# Designing a Three-Helix Minibinder Against a Leucine-Rich Repeat Protein

The binder in these notes covers a patch with two characters. One part is aromatic and greasy, and around it lie charged side chains, many of them positive, and loops with exposed backbone. The patch belongs to a leucine-rich repeat domain-containing protein from Eubacteriales; the sequence below may be one domain of it. The binder is a 63-residue minibinder that lays its second and third helices on this surface.

Target: MQLEYDIRDDKTAVITRIPQPEAVIVLPSFVEGCPVTEIGTDVISLGKKSIAREIVLPETLIKISERAFTDLRYLKKLSLPAGLKEIADFGIFTCPDLTELYIPASVVTFGQCAFGYMYEHARAYKLNYFTLLCEKDSQAEKYAKEQKIVYRNI

Starting binder: DLLELLEIASENPSDDFEIFHKYNIHRLISILSNEDDDDEDLEEIVEKLYEDAKEMVKQIKEQ

Predicted complex (target, then binder):
Amino acid sequence: MQLEYDIRDDKTAVITRIPQPEAVIVLPSFVEGCPVTEIGTDVISLGKKSIAREIVLPETLIKISERAFTDLRYLKKLSLPAGLKEIADFGIFTCPDLTELYIPASVVTFGQCAFGYMYEHARAYKLNYFTLLCEKDSQAEKYAKEQKIVYRNI
Amino acid sequence: DLLELLEIASENPSDDFEIFHKYNIHRLISILSNEDDDDEDLEEIVEKLYEDAKEMVKQIKEQ
């Protein structure tokens, strides 16, 4: 699977594009010896054409950027690493088959409609059959309470 | 036509318009900047954007 990426001045890497996503996407922790710390904005720009059903993010990941995982209509599993700190605006958006998502307590920054929503008829709606799995007192729990997203502590 | 719809929508700022702008417009700009995208894919996205803009203007007029 081809990956496009940028290496930053601090020797960290951003995955900027996945032009032909496979059904199971396992992203590397390192590219050119640099840790992958960010999934870039619009990394899968035509998500509804994607056959991806499972995405495994690298343990080095810190941020999921705006619209990273959008319109992935077959996505059923997304594995978030324990070091993840931010899910930006629409970071995990319009993924109707993703009915369950564990968000680790390390995630402390959530953008607008960061997860649990879909876009249809010019409006964002909460997904009907979505449950967040989170630790008690986590920022994910607080976000779910504020947004009235169904959640369960683990 | 699309521009006219967007002007009407922008004159009635709301949470729905903010989401439309941040999601649809920025996504379109990102796709237009990518030289490798298929023309058919671009056409589909523009059509979807136009339909969403029409729906938003309809909702504004029904308030």

In the starting design, helix 2 carried Y23, which lay among the target's R67, T70, F90, F93 and Y119. Beside it, K22 reached F90, D89 and Q112, and D16 formed a salt bridge with the target's R123. Helix 3 set D41 and E44 against the target's K49 and K48, and ran on past A122.

Every structure here is a computed model, and every statement about binding is a prediction, not a measurement. Each variant was built from the best design so far, called the parent. A variant predicted to be better became the next parent; otherwise the parent stayed.

## 1. Q59R

This swap sat near the end of helix 3, and it was predicted to be advantageous, so the variant became the parent. Q59 had made only slight contact with the target's H121 and R123. R59 formed side-chain hydrogen bonds to the backbone of H121 and A122, and lay along R123 despite the shared positive charge. The likely reason is reach: arginine is longer than glutamine and rich in hydrogen-bonding groups. Elsewhere, R27 lost its hydrogen bond to the backbone of S45.

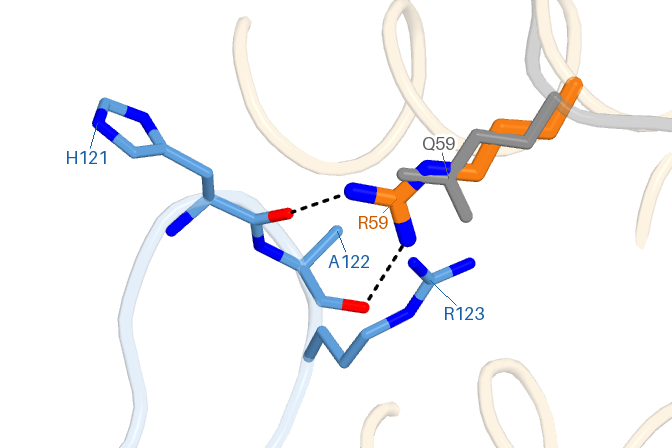
Q59R, with the old side chain in gray, the new one in orange and the target's H121, A122 and R123 in blue. Each close-up shows one of several predicted models, with close polar atoms joined by dashes; the text follows the consensus of the predictions, so the two can differ.

## 2. D16M, Y23F, H26N and D41S

Three of these swaps fell in helix 2 and one, D41S, in helix 3. Predicted affinity decreased sharply, and the parent was kept. In the parent, D16 paired with R123, D41 paired with K49 and lay against L46, Y23 filled the aromatic patch, and H26 made little contact. The model could not place the variant reliably, so its new contacts cannot be read. Losing two negative charges that faced positive target residues may have contributed, but four swaps together leave no single culprit.

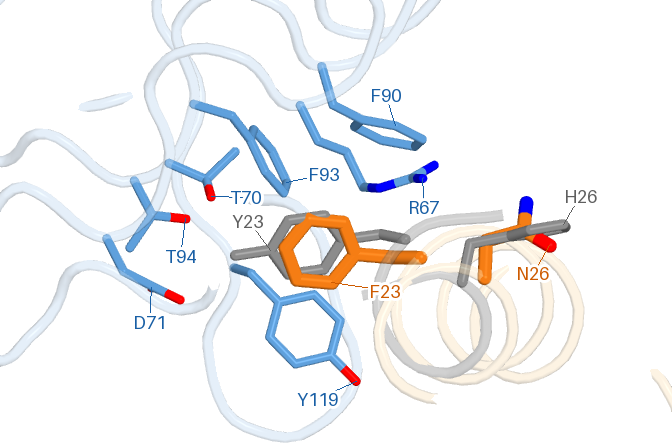
Y23F and H26N, with the target's R67, T70, D71, F90, F93, T94 and Y119.

## 3. H26G and S30H

Both positions lie in helix 2, facing the target's D42 and R67. With the two swaps together, the variant was more likely to bind, by the model, and it became the parent. S30 had rested against D42; H30 covered both T41 and D42 and added a side-chain hydrogen bond to the backbone of T41. G26 formed a hydrogen bond from its own backbone to R67, where H26 had made only slight contact. Histidine's larger ring probably offered more surface than serine, though this variant cannot separate the two effects.

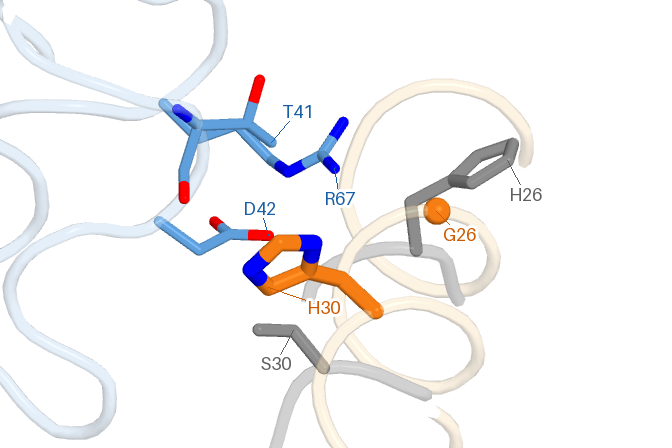
S30H and H26G, with the target's T41, D42 and R67.

## 4. M56Q and R59K

These swaps were one helical turn apart, near the end of helix 3. The pair was predicted to be severely damaging, and the parent stayed. Q56 gained a side-chain hydrogen bond to the backbone of A122, which M56 had only grazed. K59 kept the positive charge but lost both of R59's hydrogen bonds, to the backbone of H121 and A122, and touched the target only lightly. Farther away, H30 lost its contacts with T41. Charge alone was perhaps not enough at position 59, although M56Q may share the blame.

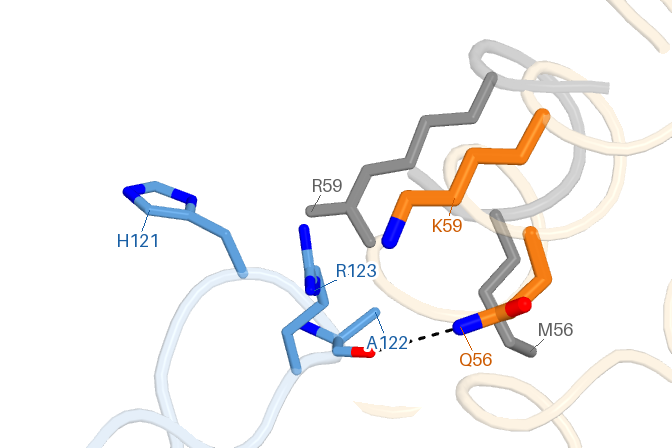
R59K and M56Q, with the target's H121, A122 and R123.

## 5. D16H

Here a single swap changed the start of helix 2. Predicted affinity fell by a large margin, so the parent did not change. D16 had both rested against R123 and formed a salt bridge with it; H16 kept the packing but not the salt bridge. Some contacts in helix 3 went too, including D41's salt bridge with K49. The simplest inference is that this spot needs a negative charge opposite R123.

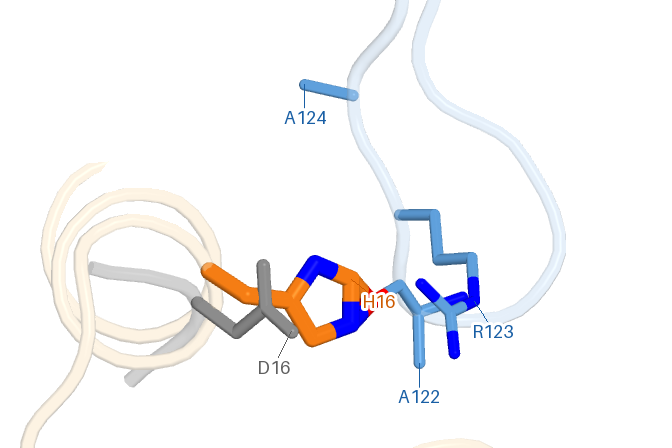
D16H, with the target's A122, R123 and A124.

## 6. E44Q and D52E

Both swaps were in helix 3. The variant was less likely to bind, by the model, and the parent was retained. E44 had formed salt bridges with the target's K48 and K49; Q44, which is uncharged, formed neither and leaned on L46 instead. E52 still met A122, but it exchanged D52's hydrogen bond to the A122 backbone for one to Y119. Lost charge pairing at position 44 is a plausible cause, but D52E cannot be cleared.

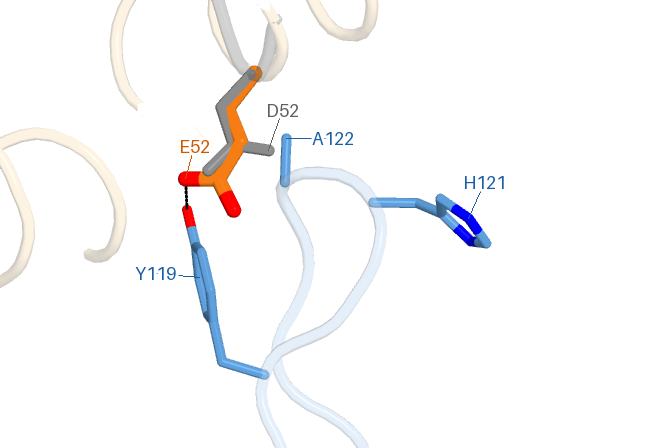
D52E, with the target's Y119, H121 and A122.

## 7. D16E, K22R, Y23G and E44M

This variant changed three positions in helix 2 and one in helix 3. It was predicted to be badly damaging and was not carried forward. In the parent, Y23 packed against R67, T70, F90, F93 and Y119, while K22 lay on F90 and hydrogen-bonded to Q112. No trustworthy placement came out for the variant. Y23G strips away an entire aromatic side chain, which is a likely source of trouble, but the swaps were not tested apart here.

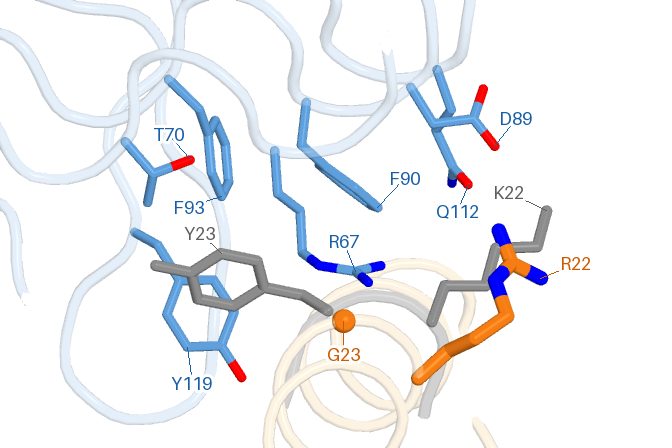
Y23G and K22R, with the variant laid onto the earlier design's pose and the target's R67, T70, D89, F90, F93, Q112 and Y119.

## 8. G26K, I31M, E55Q and M56A

Two swaps were in helix 2 and two in helix 3. Together they brought a large drop in predicted affinity, and the parent held its place. K26 lost the backbone hydrogen bond to R67, and M31 lost a faint contact with S45. Q55 shifted from A122 to H121, while A56, much shorter than methionine, no longer reached A122. These are modest changes for so large a drop, so the contacts account for it only in part.

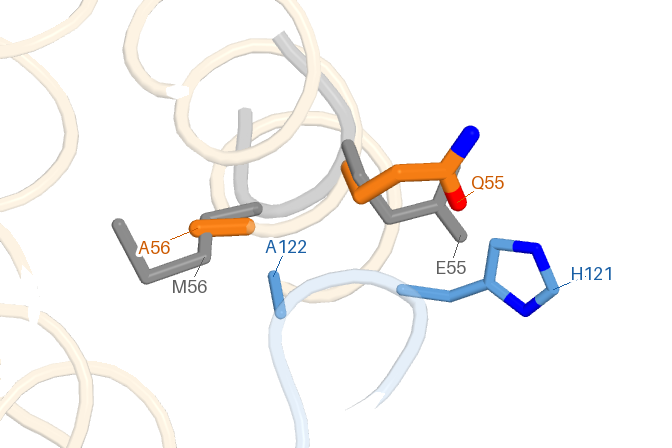
E55Q and M56A, with the target's H121 and A122.

## 9. R27N

This swap stood alone in the middle of helix 2. It was predicted to be damaging, to a moderate degree, and the parent remained. R27's side chain had hydrogen-bonded to the backbone of S45 and lain against R67. N27 only brushed S45 and L46. Asparagine is probably too short to do the same job. New contacts from D52 to Y119 and from M56 to A122 did not make up the difference.

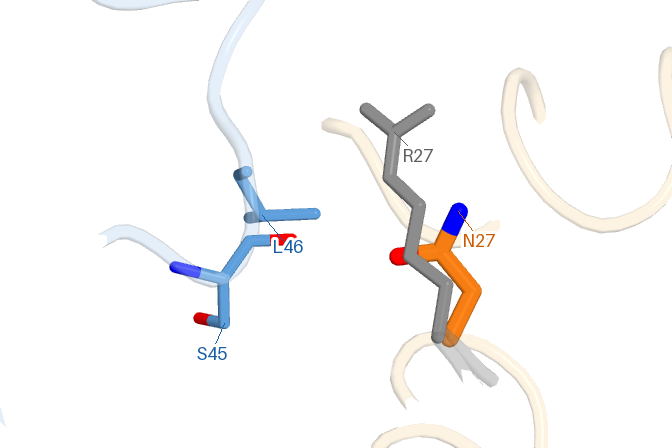
R27N, with the old binder laid onto the new pose and the target's S45 and L46.

## 10. G26K and D36E

One swap was in helix 2, the other in the loop before helix 3. The pair was predicted to be tolerated, with affinity about level, so the parent was kept. K26 gave up the backbone hydrogen bond to R67 and made only light contact with D42 and R67. E36 kept D36's negative charge and still sat near the target's E4, which is also negative. The bond from position 26 may therefore matter little, unless D36E offset its loss.

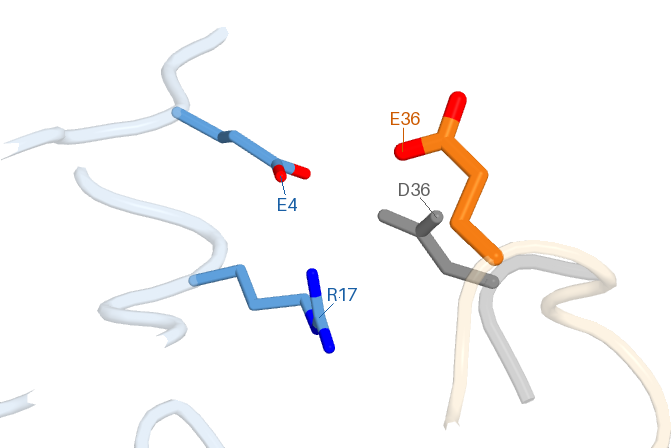
D36E, with the target's E4 and R17.

## 11. K22E and R27V

Both swaps were in helix 2. Predicted affinity dropped steeply, and the parent stayed in place. K22 had hydrogen-bonded to R67 through its backbone and to Q112 through its side chain. E22 kept only the packing against F90 and brought a negative charge close to D89, also negative. V27 lost the hydrogen bond to the S45 backbone and made only light contact. Repulsion at D89 is a reasonable inference, with the loss at position 27 probably adding to it.

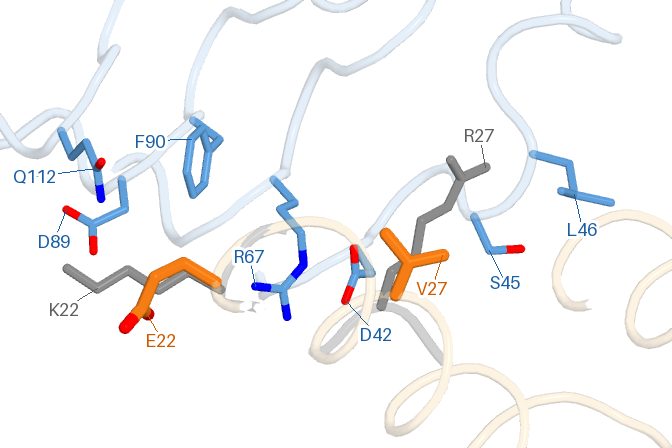
K22E and R27V, with the target's D42, S45, L46, R67, D89, F90 and Q112.

## 12. G26N

This variant tested position 26 by itself. The model saw essentially no change in affinity, and the parent was not replaced. N26 lost the backbone hydrogen bond to R67 and kept only a light touch there, while E44 lost its salt bridge with the target's K48. Since the prediction hardly moved, neither contact appears to have been decisive.

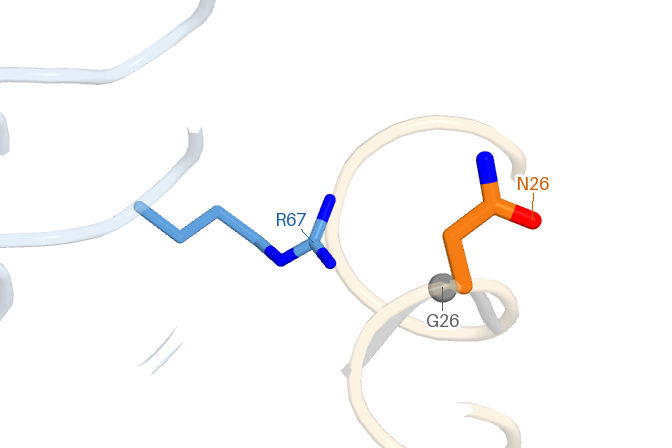
G26N, with the target's R67.

## 13. R27K and N34R

The first swap was in helix 2, the second in the loop that follows it. The variant was predicted to be advantageous and became the parent. K27 kept the side-chain hydrogen bond to the backbone of S45, and lay against D42 instead of R67. N34 had made no steady contact; R34 hydrogen-bonded to the backbone of T16, T41 and D42, even with the target's R17 nearby. Arginine's length probably explains the new reach, but the gain belongs to the pair.

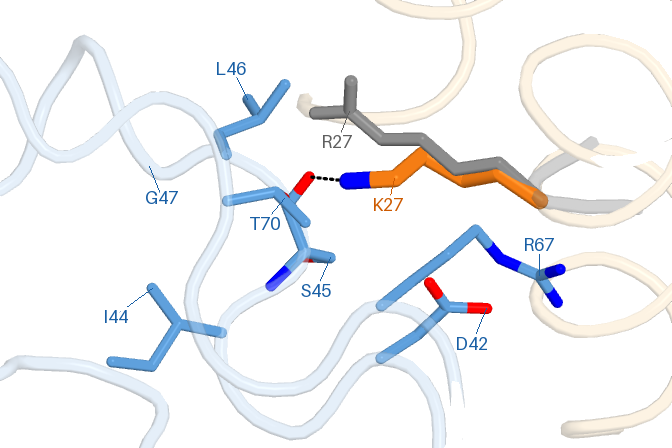
R27K, with the target's D42, I44, S45, L46, G47, R67 and T70.

## 14. L6I, D37V, K48E and E55I

These swaps spanned helix 1, the loop before helix 3, and helix 3 itself. Taken together, they made the variant more likely to bind, by the model, and it became the parent. Position 6 met nothing on the target before or after. V37 gave up D37's salt bridge with R17. The binder's E48 formed a salt bridge with the target's own K48, although D71, also negative, was close. I55 covered H121 and A122 as E55 had. Opposite charges at E48 may have helped, but no swap was isolated.

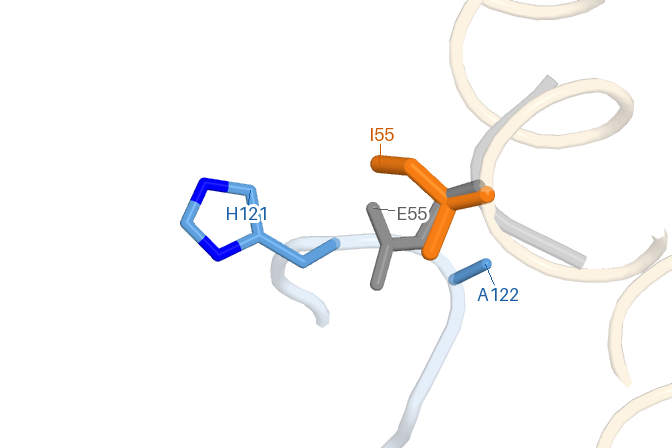
E55I, with the target's H121 and A122.

## 15. D1R and N24S

One swap was at the very start of the chain, the other in helix 2. Predicted affinity decreased, and the parent was retained. Position 1 made no steady contact either way. N24 had hydrogen-bonded to Y119 and packed against it, whereas S24 made only faint contact. Serine's shorter side chain is the likelier reason, though D1R was present as well.

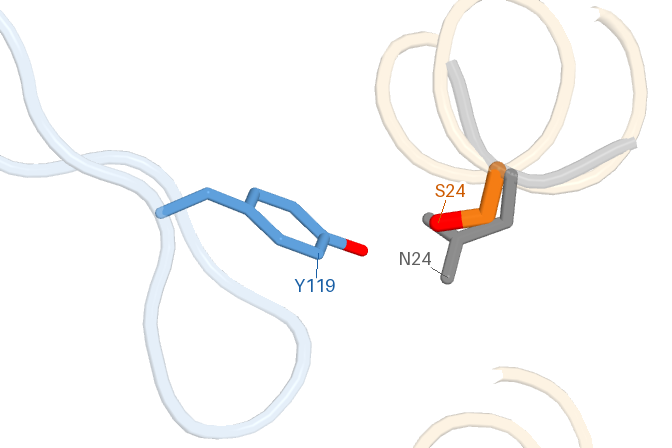
N24S, with the target's Y119.

## 16. K22I, K27Y, I45L and E48Y

Two swaps were in helix 2 and two in helix 3. The set was predicted to be highly damaging, leaving the parent as it was. In the parent, K22 hydrogen-bonded to R67 and Q112, K27 to the backbone of S45, I45 lay on L46, and E48 paired with the target's K48. The model gave no dependable position for the variant. Removing three charged side chains at once may have cost too much polar pairing, but the shares cannot be divided.

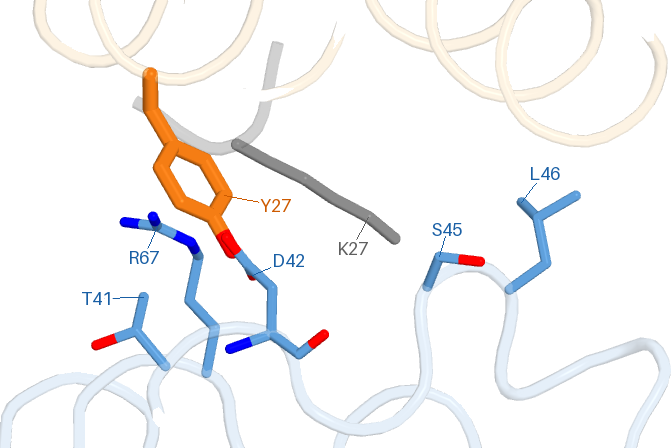
K27Y, with the variant laid onto the earlier design's pose and the target's T41, D42, S45, L46 and R67.

## 17. D16E and I31L

Both swaps were in helix 2. They were predicted to be tolerated, with no real change in affinity, and the parent stayed. E16 kept the salt bridge with R123 but lost the packing. L31 lay more fully against D42 and S45 than I31 had. Against that, R34 lost its hydrogen bond to the D42 backbone. Keeping the negative charge at position 16 probably limited any harm.

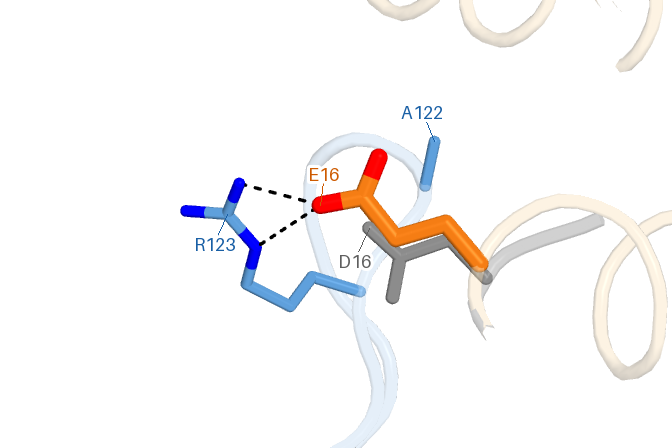
D16E, with the target's A122 and R123.

## 18. I31L

Now the swap at position 31 was made alone. Predicted affinity again stayed about level, and the parent was kept. L31 packed against D42 and S45, but K27 lost its packing on S45, and D36 traded its salt bridge with R17 for simple packing. The small gain and the small losses may have cancelled out.

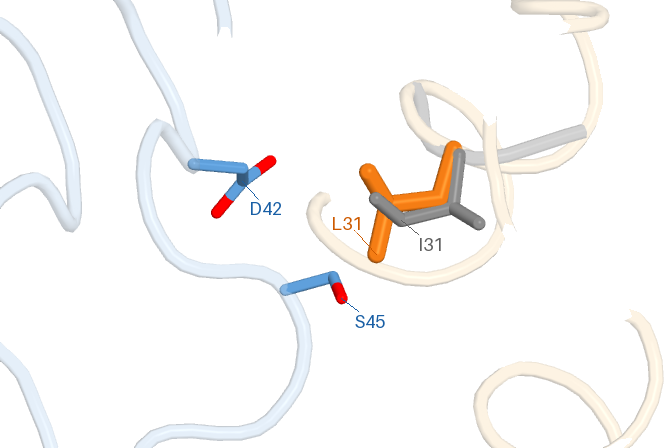
I31L, with the target's D42 and S45.

## 19. L3E and D16E

One swap was in helix 1 and the other in helix 2. By the model, this variant was about as likely to bind as the parent, which therefore remained. Position 3 made no steady contact before or after. E16 kept both the packing and the salt bridge with R123, while R59 lost its hydrogen bond to the A122 backbone. Aspartate and glutamate carry the same charge, which fits the level result.

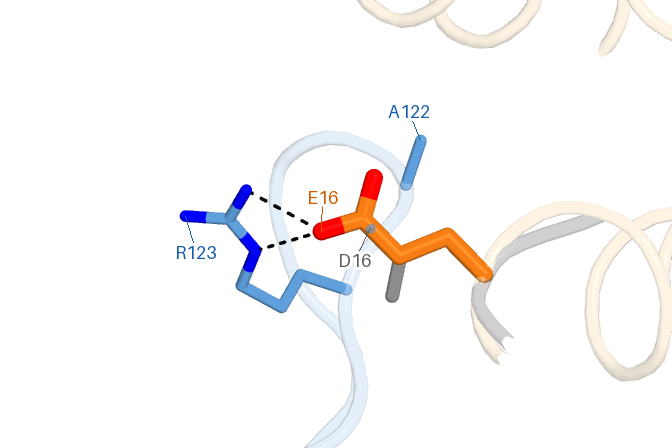
D16E, with the target's A122 and R123.

## The best design

The best design was the variant that introduced L6I, D37V, K48E and E55I, on top of the earlier Q59R, H26G, S30H, R27K and N34R. Its predicted affinity was far higher than that of the starting binder.

Final binder: DLLELIEIASENPSDDFEIFHKYNIGKLIHILSREDVDDEDLEEIVEELYEDAKIMVKRIKEQ

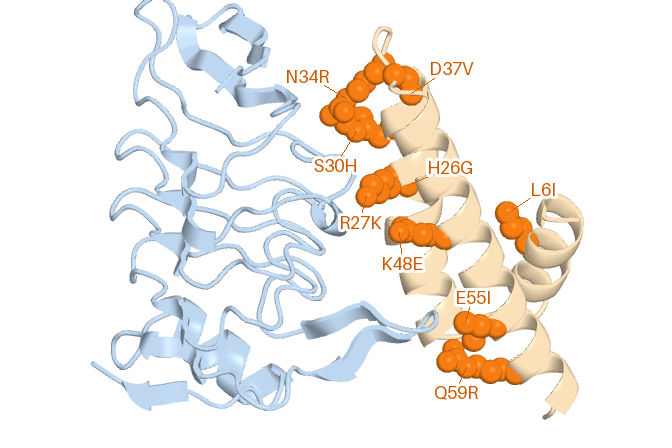
The whole final complex, with the target in pale blue, the binder in pale orange and the side chains that differ from the start as orange spheres.

## What this target wants from a binder

The predictions favor a negative side chain at position 16, facing the target's R123. Histidine there was costly, while glutamate was tolerated in both variants where the model placed the binder. At position 27 they favor a long, positive side chain that can hydrogen-bond to the backbone of S45; asparagine fell short, and valine did poorly alongside another swap.

Position 59 favors arginine, which gained on glutamine by itself; lysine appeared only in a poor pair. Y23 fills the pocket around F90, F93 and Y119, and both variants that changed it failed, though always among other swaps. The same caution applies to K22, where lysine suits D89 and Q112 and a negative charge looks especially unwise. Asparagine at 24, facing Y119, also seems worth keeping.

Histidine at 30, arginine at 34 and glutamate at 48 came in with winning groups, so their individual worth is unproven. Positions 26 and 31 look permissive: asparagine at 26 and leucine at 31 each left the prediction level.

Overall, the predictions favor matching charge to charge, using long polar side chains where loop backbone is exposed, and keeping the aromatic patch filled. They advise against shortening side chains that already reach the target, and against changing several contact residues at once.